Side-chain substitutions in an antibody against a MoaD/ThiS family protein

The target was a MoaD/ThiS family protein from Cellvibrionales: MINLLFFGRLGDFAKNVPDTIDASTPREIIEFLQQDFPILAAELRDPHVLIAVNKSIADWDSELTDDCEVAFLPPVTGG

The starting antibody Fv, numbered sequentially along each chain, was: VH: EVQLLESGGGLVQPGGSLRLSCAASGFTFSSYSMAWVRQAPGKGLEWVSRILPFTGRTHYADSVKGRFTISRDNSKNTLYLQMNSLRAEDTAVYYCAGEDPNVYDSDGYPDLGLVPHWGQGTLVTVSS VL: DIQMTQSPSSLSASVGDRVTITCRASQSVYKYVAWYQQKPGKAPKLLIYKASTLQTGVPSRFSGSGSGTEFSLTISGLQPDDFATYYCQQQIDVLYTFGQGTKVEIK

The two are predicted to dock like this:
């Protein structure tokens, strides 16, 4: 299970997202979210959204291990 | 062609129960977020309940929580609303609505799903 | 719950007029507002989504604007076919709450 965090304005789209999911990469997380949370998935595709895995900057294809924390951080320019 | 057809409405006494059905065709039913929206006579639209396609999670308006249950049967392409402990204020036309989350822009990126698909509604009257 | 408040509740206008309906959200919904048209005895019809994007097949006399908490629907050159009730809707949450509606009467 992967622990999910959404910072800044991304949290406004994620109010009902489960705290944990199964995924092997951050890209799989977005594919999961498109099904039930299409607005959040659309907002996460902004190329300026940053991904952190266990507080270290990662990319969309980083391998996720069980119980790791994946955080999504919005663009600093607000848009 | 997407089609949604509600049934099961009628006259029922306060405290009674009723089950609504929505028969769906023309799309992959199992991939759609499905919802019930109601409209009391002469009043506005109210989201009642929603069921998400992947997790199966359900959401309810506070006005119906604990009394109404949304469910789906993907093998029959049918959405249901079980309504228990009915009250006079539940009198409304009940619409079935569907949203396809598999919407992508011209560049292949995920986009906002749309709720353009509505049934014609079924009338529920709760009256002594 | 995100509340959507429309203004006015009703209006009367002549064919050819420009009318504007406003919608206020109780908290930011960013651009995620839709507008629907509903005629008596019919299901709602989607007109505009993402605040300003016109749904396919909707006449260009309809336009939407706004972001954050304040939104508007404008009909430029009102036609007899535009007699209806109009609803705004937020689409940011899992339950898509509606405004209370604005009835447009053509005289």
């Amino acid at each position: 299970m992967i622990n999910l965090l959404f910072f800044g304005r991304l949290g406004d789209f994620a109010k009902n997202v489960p705290d944990t999911i199964d995924a092997s990469t951050p890209r799989e997380i977005i594919e999961f979210l498109q099904q039930d949370f299409p607005i959040l998935a659309a907002e996460l595709r902004d190329p300026h959204v940053l991904i952190a895995v266990n507080k270290s900057i990662a990319d969309w294809d980083s391998e996720l291990t069980d119980d790791c924390e994946v955080a999504f951080l919005p663009p600093v320019t607000g848009g | 062609e997407v089609q949604l057809l509600e049934s099961g409405g009628g006259l029922v006494q306060p405290g009674g129960s009723l089950r609504l059905s929505c028969a769906a065709s023309g799309f992959t039913f199992s991939s759609y977020s499905m919802a019930w929206v109601r409209q009391a006579p002469g009043k506005g639209l109210e989201w009642v309940s929603r069921i998400l396609p992947f997790t199966g999670r359900t959401h309810y308006a506070d006005s119906v929580k604990g009394r109404f249950t949304i469910s789906r049967d993907n093998s029959k392409n049918t959405l249901y609303l079980q309504m228990n402990s009915l009250r006079a204020e539940d009198t409304a036309v009940y619409y079935c609505a569907g949203e396809d989350p598999n919407v992508y822009d011209s560049d292949g990126y995920p986009d906002l799903g749309l709720v353009p698909h509505w049934g014609q509604g079924t009338l529920v009257t709760v009256s002594s | 719950d995100i509340q959507m408040t429309q203004s006015p509740s009703s209006l009367s206008a002549s064919v050819g007029d420009r009318v504007t309906i406003t919608c206020r959200a109780s908290q930011s919904v960013y651009k995620y507002v839709a507008w629907y048209q509903q005629k008596p005895g019919k299901a709602p019809k989607l007109l505009i989504y993402k605040a300003s994007t016109l749904q396919t097949g909707v006449p260009s006399r309809f336009s939407g604007s706004g972001s954050g908490t304040e939104f508007s629907l404008t009909i430029s050159g009102l036609q007899p076919d535009d007699f209806a009730t109009y609803y705004c809707q937020q689409q940011i949450d899992v339950l898509y709450t509606f405004g209370q509606g604005t009835k447009v009467e053509i005289k």

All structures and outcomes here are model predictions, not experimental results.

The first variant combined VH P53→N with VL Y32→H. The proline had touched target Q35, while the tyrosine lay against target F13 and I39 and hydrogen-bonded to E43. Bearing these substitutions, the binder was predicted to bind much less strongly. It could not be placed reliably, so the cause was unclear, and the starting design remained the template, the basis for further substitutions.

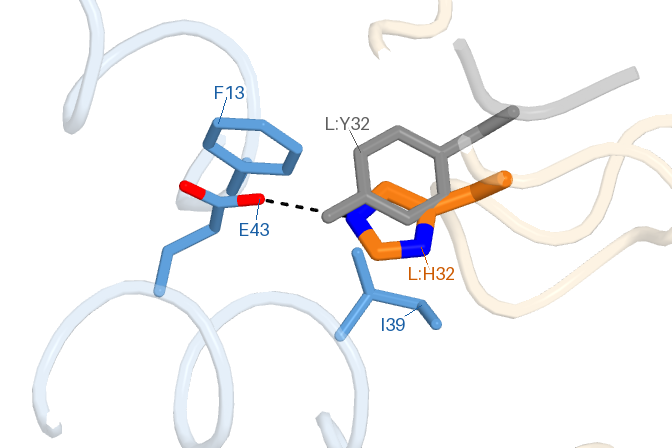
VL Y32→H near target F13, I39 and E43, with the old side chain gray, the new one orange and target residues blue. Each close-up shows one of several predicted models, with close polar atoms joined by dashes; the text goes by what most predictions agree on, which may be fewer bonds.

Next came VL Y30→H and VL I92→L. Both original residues had contacted target D12 and F13, and the tyrosine also touched R9 and hydrogen-bonded to D12. Predicted affinity worsened. The binding geometry was uncertain, though the shorter histidine may have struggled to replace tyrosine along this helix.

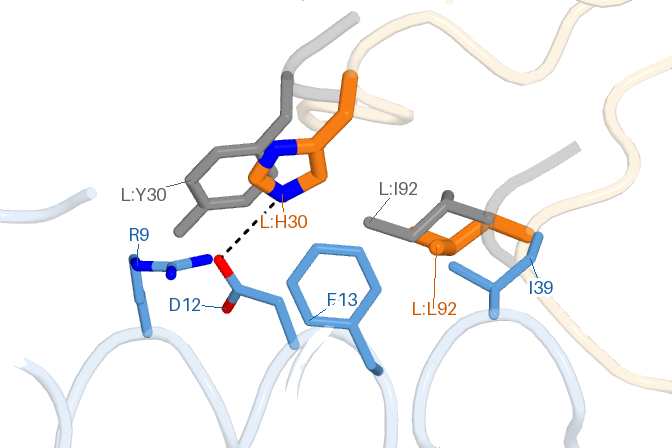
VL Y30→H and VL I92→L near target R9, D12, F13 and I39.

VH L52→I changed the branching of a residue that met target D36 and F37, while VL Y32→F removed the hydroxyl that bonded to target E43. This mutant looked like a large step backward in the predictions. No dependable structure emerged to show which of these conservative changes mattered.

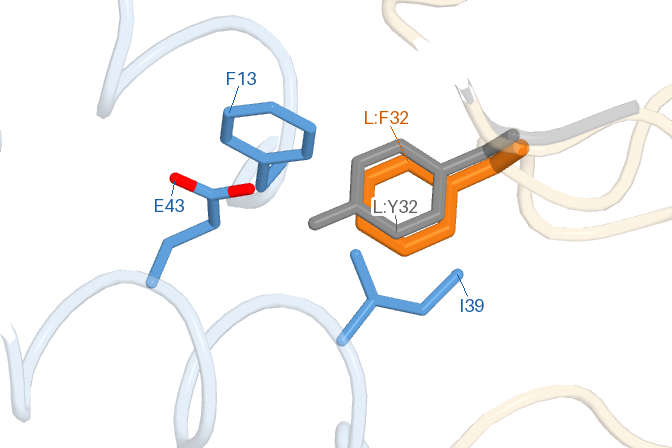
VL Y32→F near target F13, I39 and E43, with the variant overlaid on the earlier pose.

The binder was then altered by VH F54→M and VH T55→Y in CDR-H2. Both old residues had touched target F32 and made backbone hydrogen bonds to D36, which the threonine also bonded through its side chain. The modelled grip loosened sharply. The pose was unresolved, but a bulky tyrosine would plausibly fit poorly where a small hydroxyl-bearing residue had served.

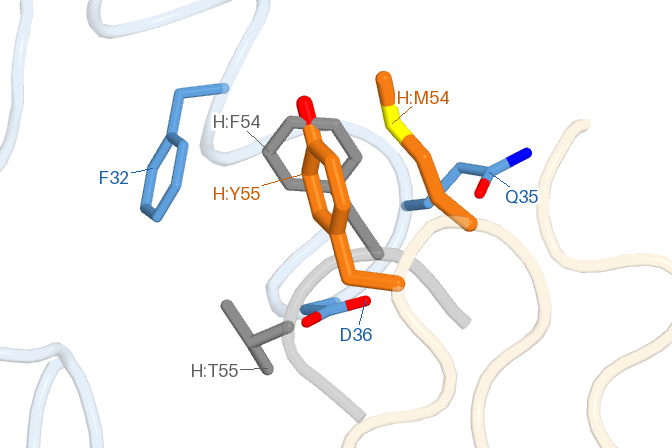
VH F54→M and VH T55→Y near target F32, Q35 and D36.

VH L52→Y, at the contact with target D36 and F37, was paired with VL D93→L, which replaced a hydrogen-bond partner of target N16. With these substitutions, the binder was expected to bind far more weakly. Leucine's side chain cannot make that bond, but without a trustworthy pose neither change could be singled out.

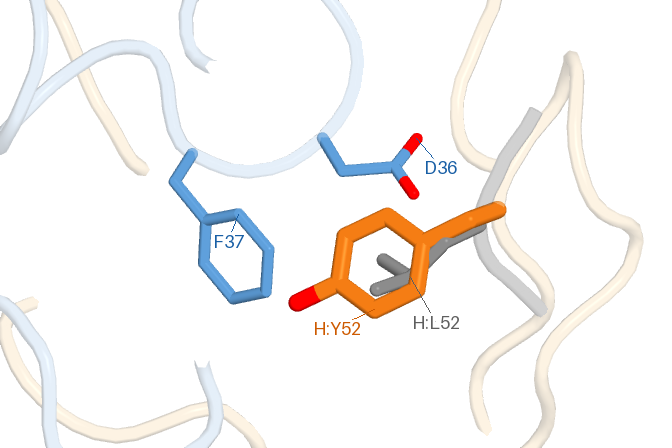
VH L52→Y near target D36 and F37, with the variant overlaid on the earlier pose.

Another variant carried VH F54→R and VH R57→M. The phenylalanine had rested on target F32, and the arginine on target P18. Predicted affinity improved. VH R54 kept the F32 contact and the backbone bond to D36, and added a hydrogen bond to the backbone of target E31. VH M57 touched both N16 and P18 in a target loop, although VL D93 lost its bond to N16. Arginine may have suited this acidic stretch, and methionine the nonpolar proline, but their contributions were not separated. This variant became the template.

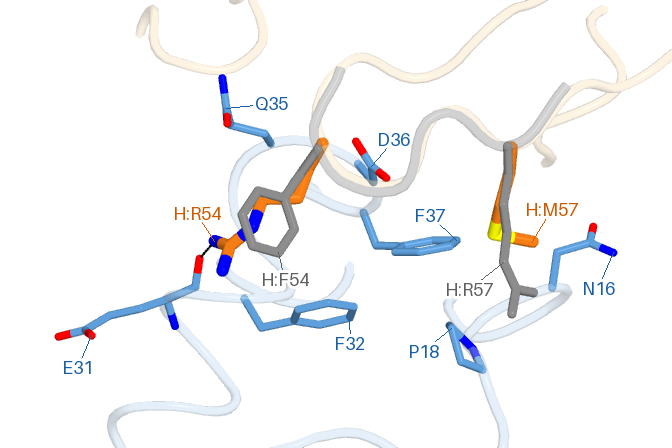
VH F54→R and VH R57→M near target N16, P18, E31, F32 and D36.

VH R54→G removed the side chain lying by target E31 and F32, and VL Y32→M replaced the ring that met target F13, I39 and E43. Computationally, the mutant looked like a major setback. Its position on the target was uncertain, but losing both side chains probably weakened separate parts of the interface at once.

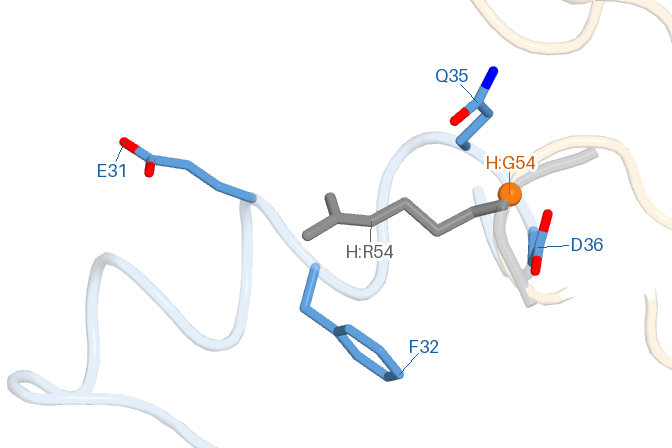
VH R54→G near target E31, F32, Q35 and D36.

VH L52→Y was tried again, now with VL Y30→L. In this template the leucine touched target D36, while the tyrosine spanned target R9, D12 and F13. The predicted grip loosened. VH Y52 still met D36, but VL L30 only grazed F13 and E43, with no bond to D12. The binder shifted, gaining a salt bridge from VH D105 to target R45 but losing a hydrogen bond from VH Y104 to target Q34. The new contacts apparently did not offset the losses.

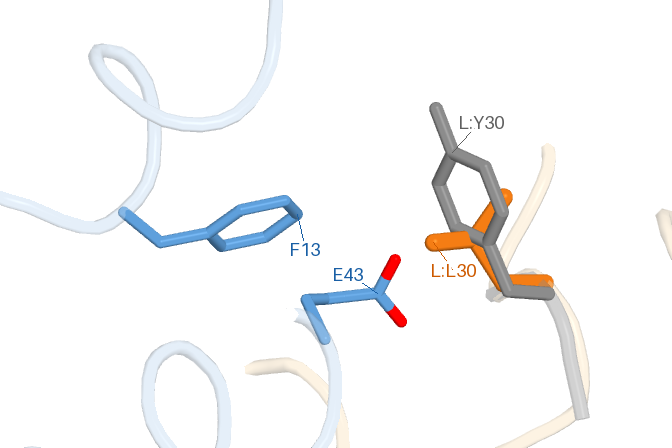
VL Y30→L near target F13 and E43, with the old binder overlaid on the new pose.

VH L52→F, beside target D36, was combined with VH P101→N in CDR-H3. The proline had contacted target Q35 and P38 and made a backbone hydrogen bond to Q34. So substituted, the binder was predicted to bind more strongly. VH F52 reached target F37 as well as D36. VH N101 kept the proline's contacts and added a hydrogen bond to the backbone of Q35. Aromatic packing and an amide able to bond to the helix backbone may both have helped, despite the loss of the bond from VH Y104 to Q34. This became the new template.

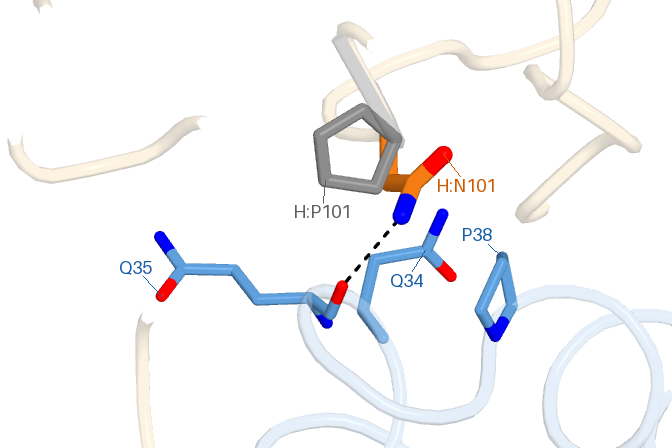
VH P101→N near target Q34, Q35 and P38.

VH F52→D and VH R54→L followed. The phenylalanine had lain against target D36 and F37, and the arginine against F32. Computed affinity worsened greatly. VH L54 touched F32 and Q35 and kept the backbone bond to D36, while VH D52 lost F37 and put a negative charge close to D36. Repulsion between the aspartates was a likely cause, perhaps compounded by removing the arginine's positive charge.

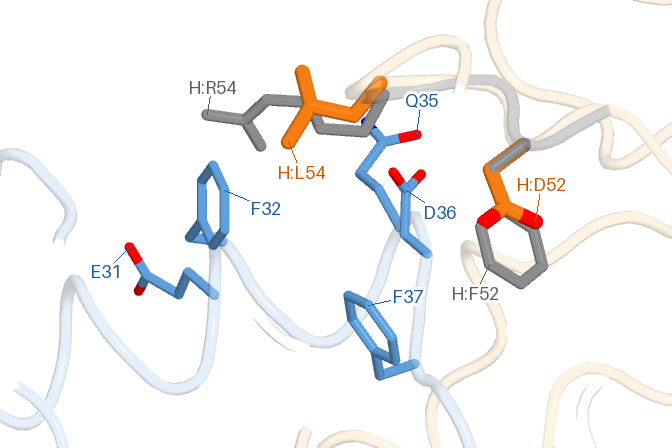
VH F52→D and VH R54→L near target E31, F32, Q35, D36 and F37.

VH N101→V replaced the residue bonded to target Q34 and Q35, and VH V103→H replaced one that only brushed Q34. The mutant looked like a step backward in the model. VH V101 still touched Q35 but lost the hydrogen bonds and the P38 contact, and VH H103 found no lasting partner. The losses at position 101 seemed the likelier explanation.

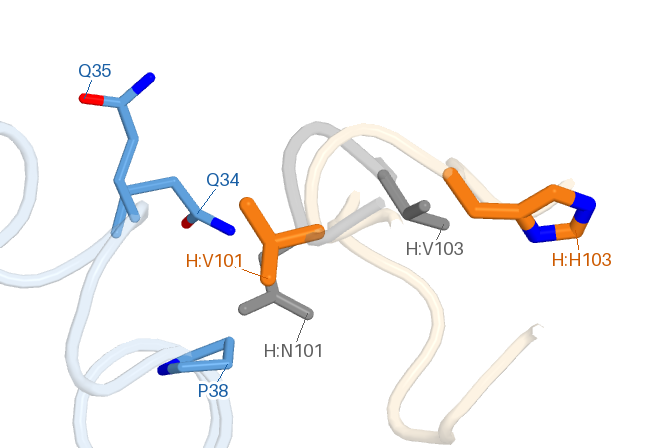
VH N101→V and VH V103→H near target Q34, Q35 and P38.

The template was next altered by VH F52→L, restoring the original residue beside target D36 and F37, and VH L114→G, removing a side chain that lay on target P38 and I39. Its expected grip weakened. VH L52 kept both partners, whereas VH G114 made no stable contact. Uncovering the hydrophobic patch was a plausible cost, though the smaller residue at 52 may also have contributed.

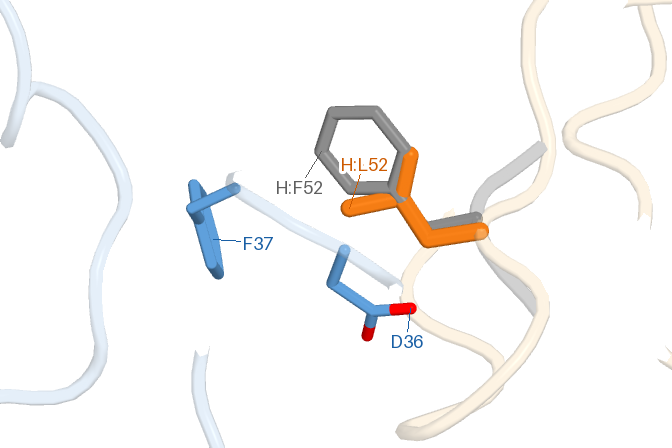
VH F52→L near target D36 and F37.

VH P53→L and VH Y109→E changed residues that touched target Q35 and R45, respectively. Bearing this pair, the binder was predicted to bind less strongly. VH L53 retained Q35 and gained a backbone bond to D36, but VH E109 formed no lasting contact, despite a charge complementary to R45. VH Y104 and VH P110 also lost contacts. New hydrogen bonds from VH S33 to target D36 and VH N102 to Q35 apparently did not compensate.

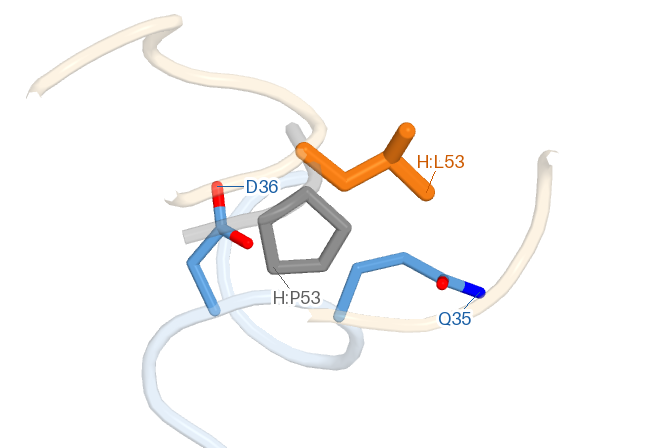
VH P53→L near target Q35 and D36.

VH V103→L, at the marginal contact with target Q34, came with VL Y30→M, at the contact with target R9, D12 and F13. Predicted affinity fell steeply. VH L103 did not engage the target, and VL M30 kept only F13. VL Y32 lost F13 too, and VH Y109 lost target R45, suggesting that the tyrosine at VL 30 had helped seat the wider interface.

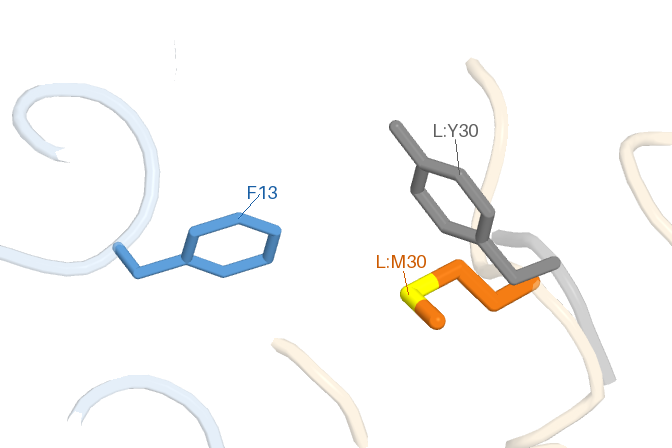
VL Y30→M near target F13, with the old binder overlaid on the new pose.

VH L112→F enlarged a residue resting on target I39, while VL Y32→N shortened the one contacting target F13, I39 and E43. In the predictions, this mutant was a step down. VH F112 spread across P38, I39 and A42, but VL N32 kept only I39. The broader hydrophobic contact seemingly could not replace the tyrosine's ring and hydrogen bond.

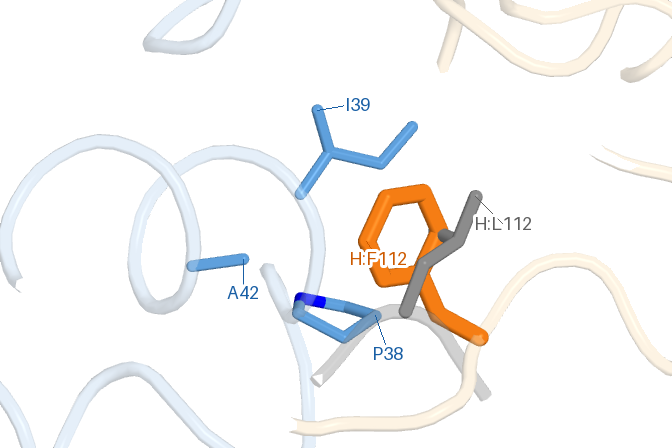
VH L112→F near target P38, I39 and A42.

The binder was also altered by VL Y30→D and VL Y32→F, replacing the CDR-L1 tyrosines that hydrogen-bonded to target D12 and E43. Its modelled grip loosened. VL D30 barely reached F13, while VL F32 still covered F13 and I39 but could not bond to E43. Losing both hydroxyls probably hurt, and aspartate was a poor chemical match for a site beside D12. The template was kept.

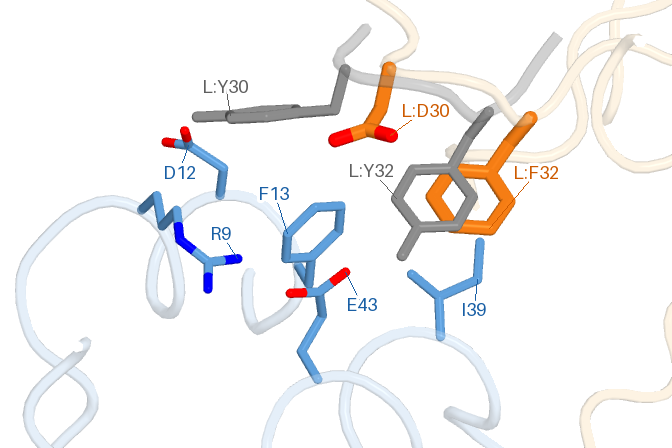
VL Y30→D and VL Y32→F near target R9, D12, F13, I39 and E43.

The best design overall carried VH L52→F, F54→R, R57→M and P101→N, with VL unchanged. It was predicted to bind far better than the start, with moderate confidence in its interface. Its sequence was: VH: EVQLLESGGGLVQPGGSLRLSCAASGFTFSSYSMAWVRQAPGKGLEWVSRIFPRTGMTHYADSVKGRFTISRDNSKNTLYLQMNSLRAEDTAVYYCAGEDNNVYDSDGYPDLGLVPHWGQGTLVTVSS VL: DIQMTQSPSSLSASVGDRVTITCRASQSVYKYVAWYQQKPGKAPKLLIYKASTLQTGVPSRFSGSGSGTEFSLTISGLQPDDFATYYCQQQIDVLYTFGQGTKVEIK

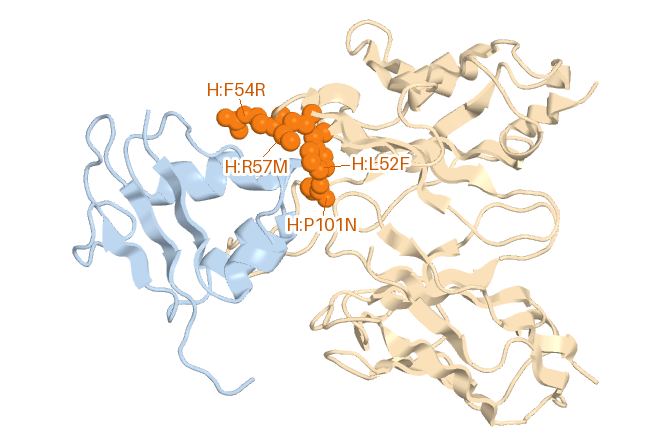
The final complex, with the target pale blue, the binder pale orange and the side chains that differ from the start as orange spheres.

The predictions favored tyrosines at VL 30 and 32, whose rings covered target F13 and whose hydroxyls bonded to D12 and E43. Every variant replacing either fared worse, though each carried a second substitution. Around target F32, D36 and F37, they favored phenylalanine at VH 52, proline at 53, arginine at 54 and a small hydrogen-bonding threonine at 55, with methionine at 57 against target N16. The arginine's bond to E31 was absent from the final model, so it should not be relied on.

In CDR-H3, the predictions favored asparagine at VH 101 for bonding to the target backbone, leucines at 112 and 114 over the hydrophobic P38 and I39 patch, and tyrosine at 109 against R45. They argued against acidic side chains near target D12 or D36, against glycine in place of a contacting side chain, and against giving up established hydrogen bonds for extra nonpolar contact.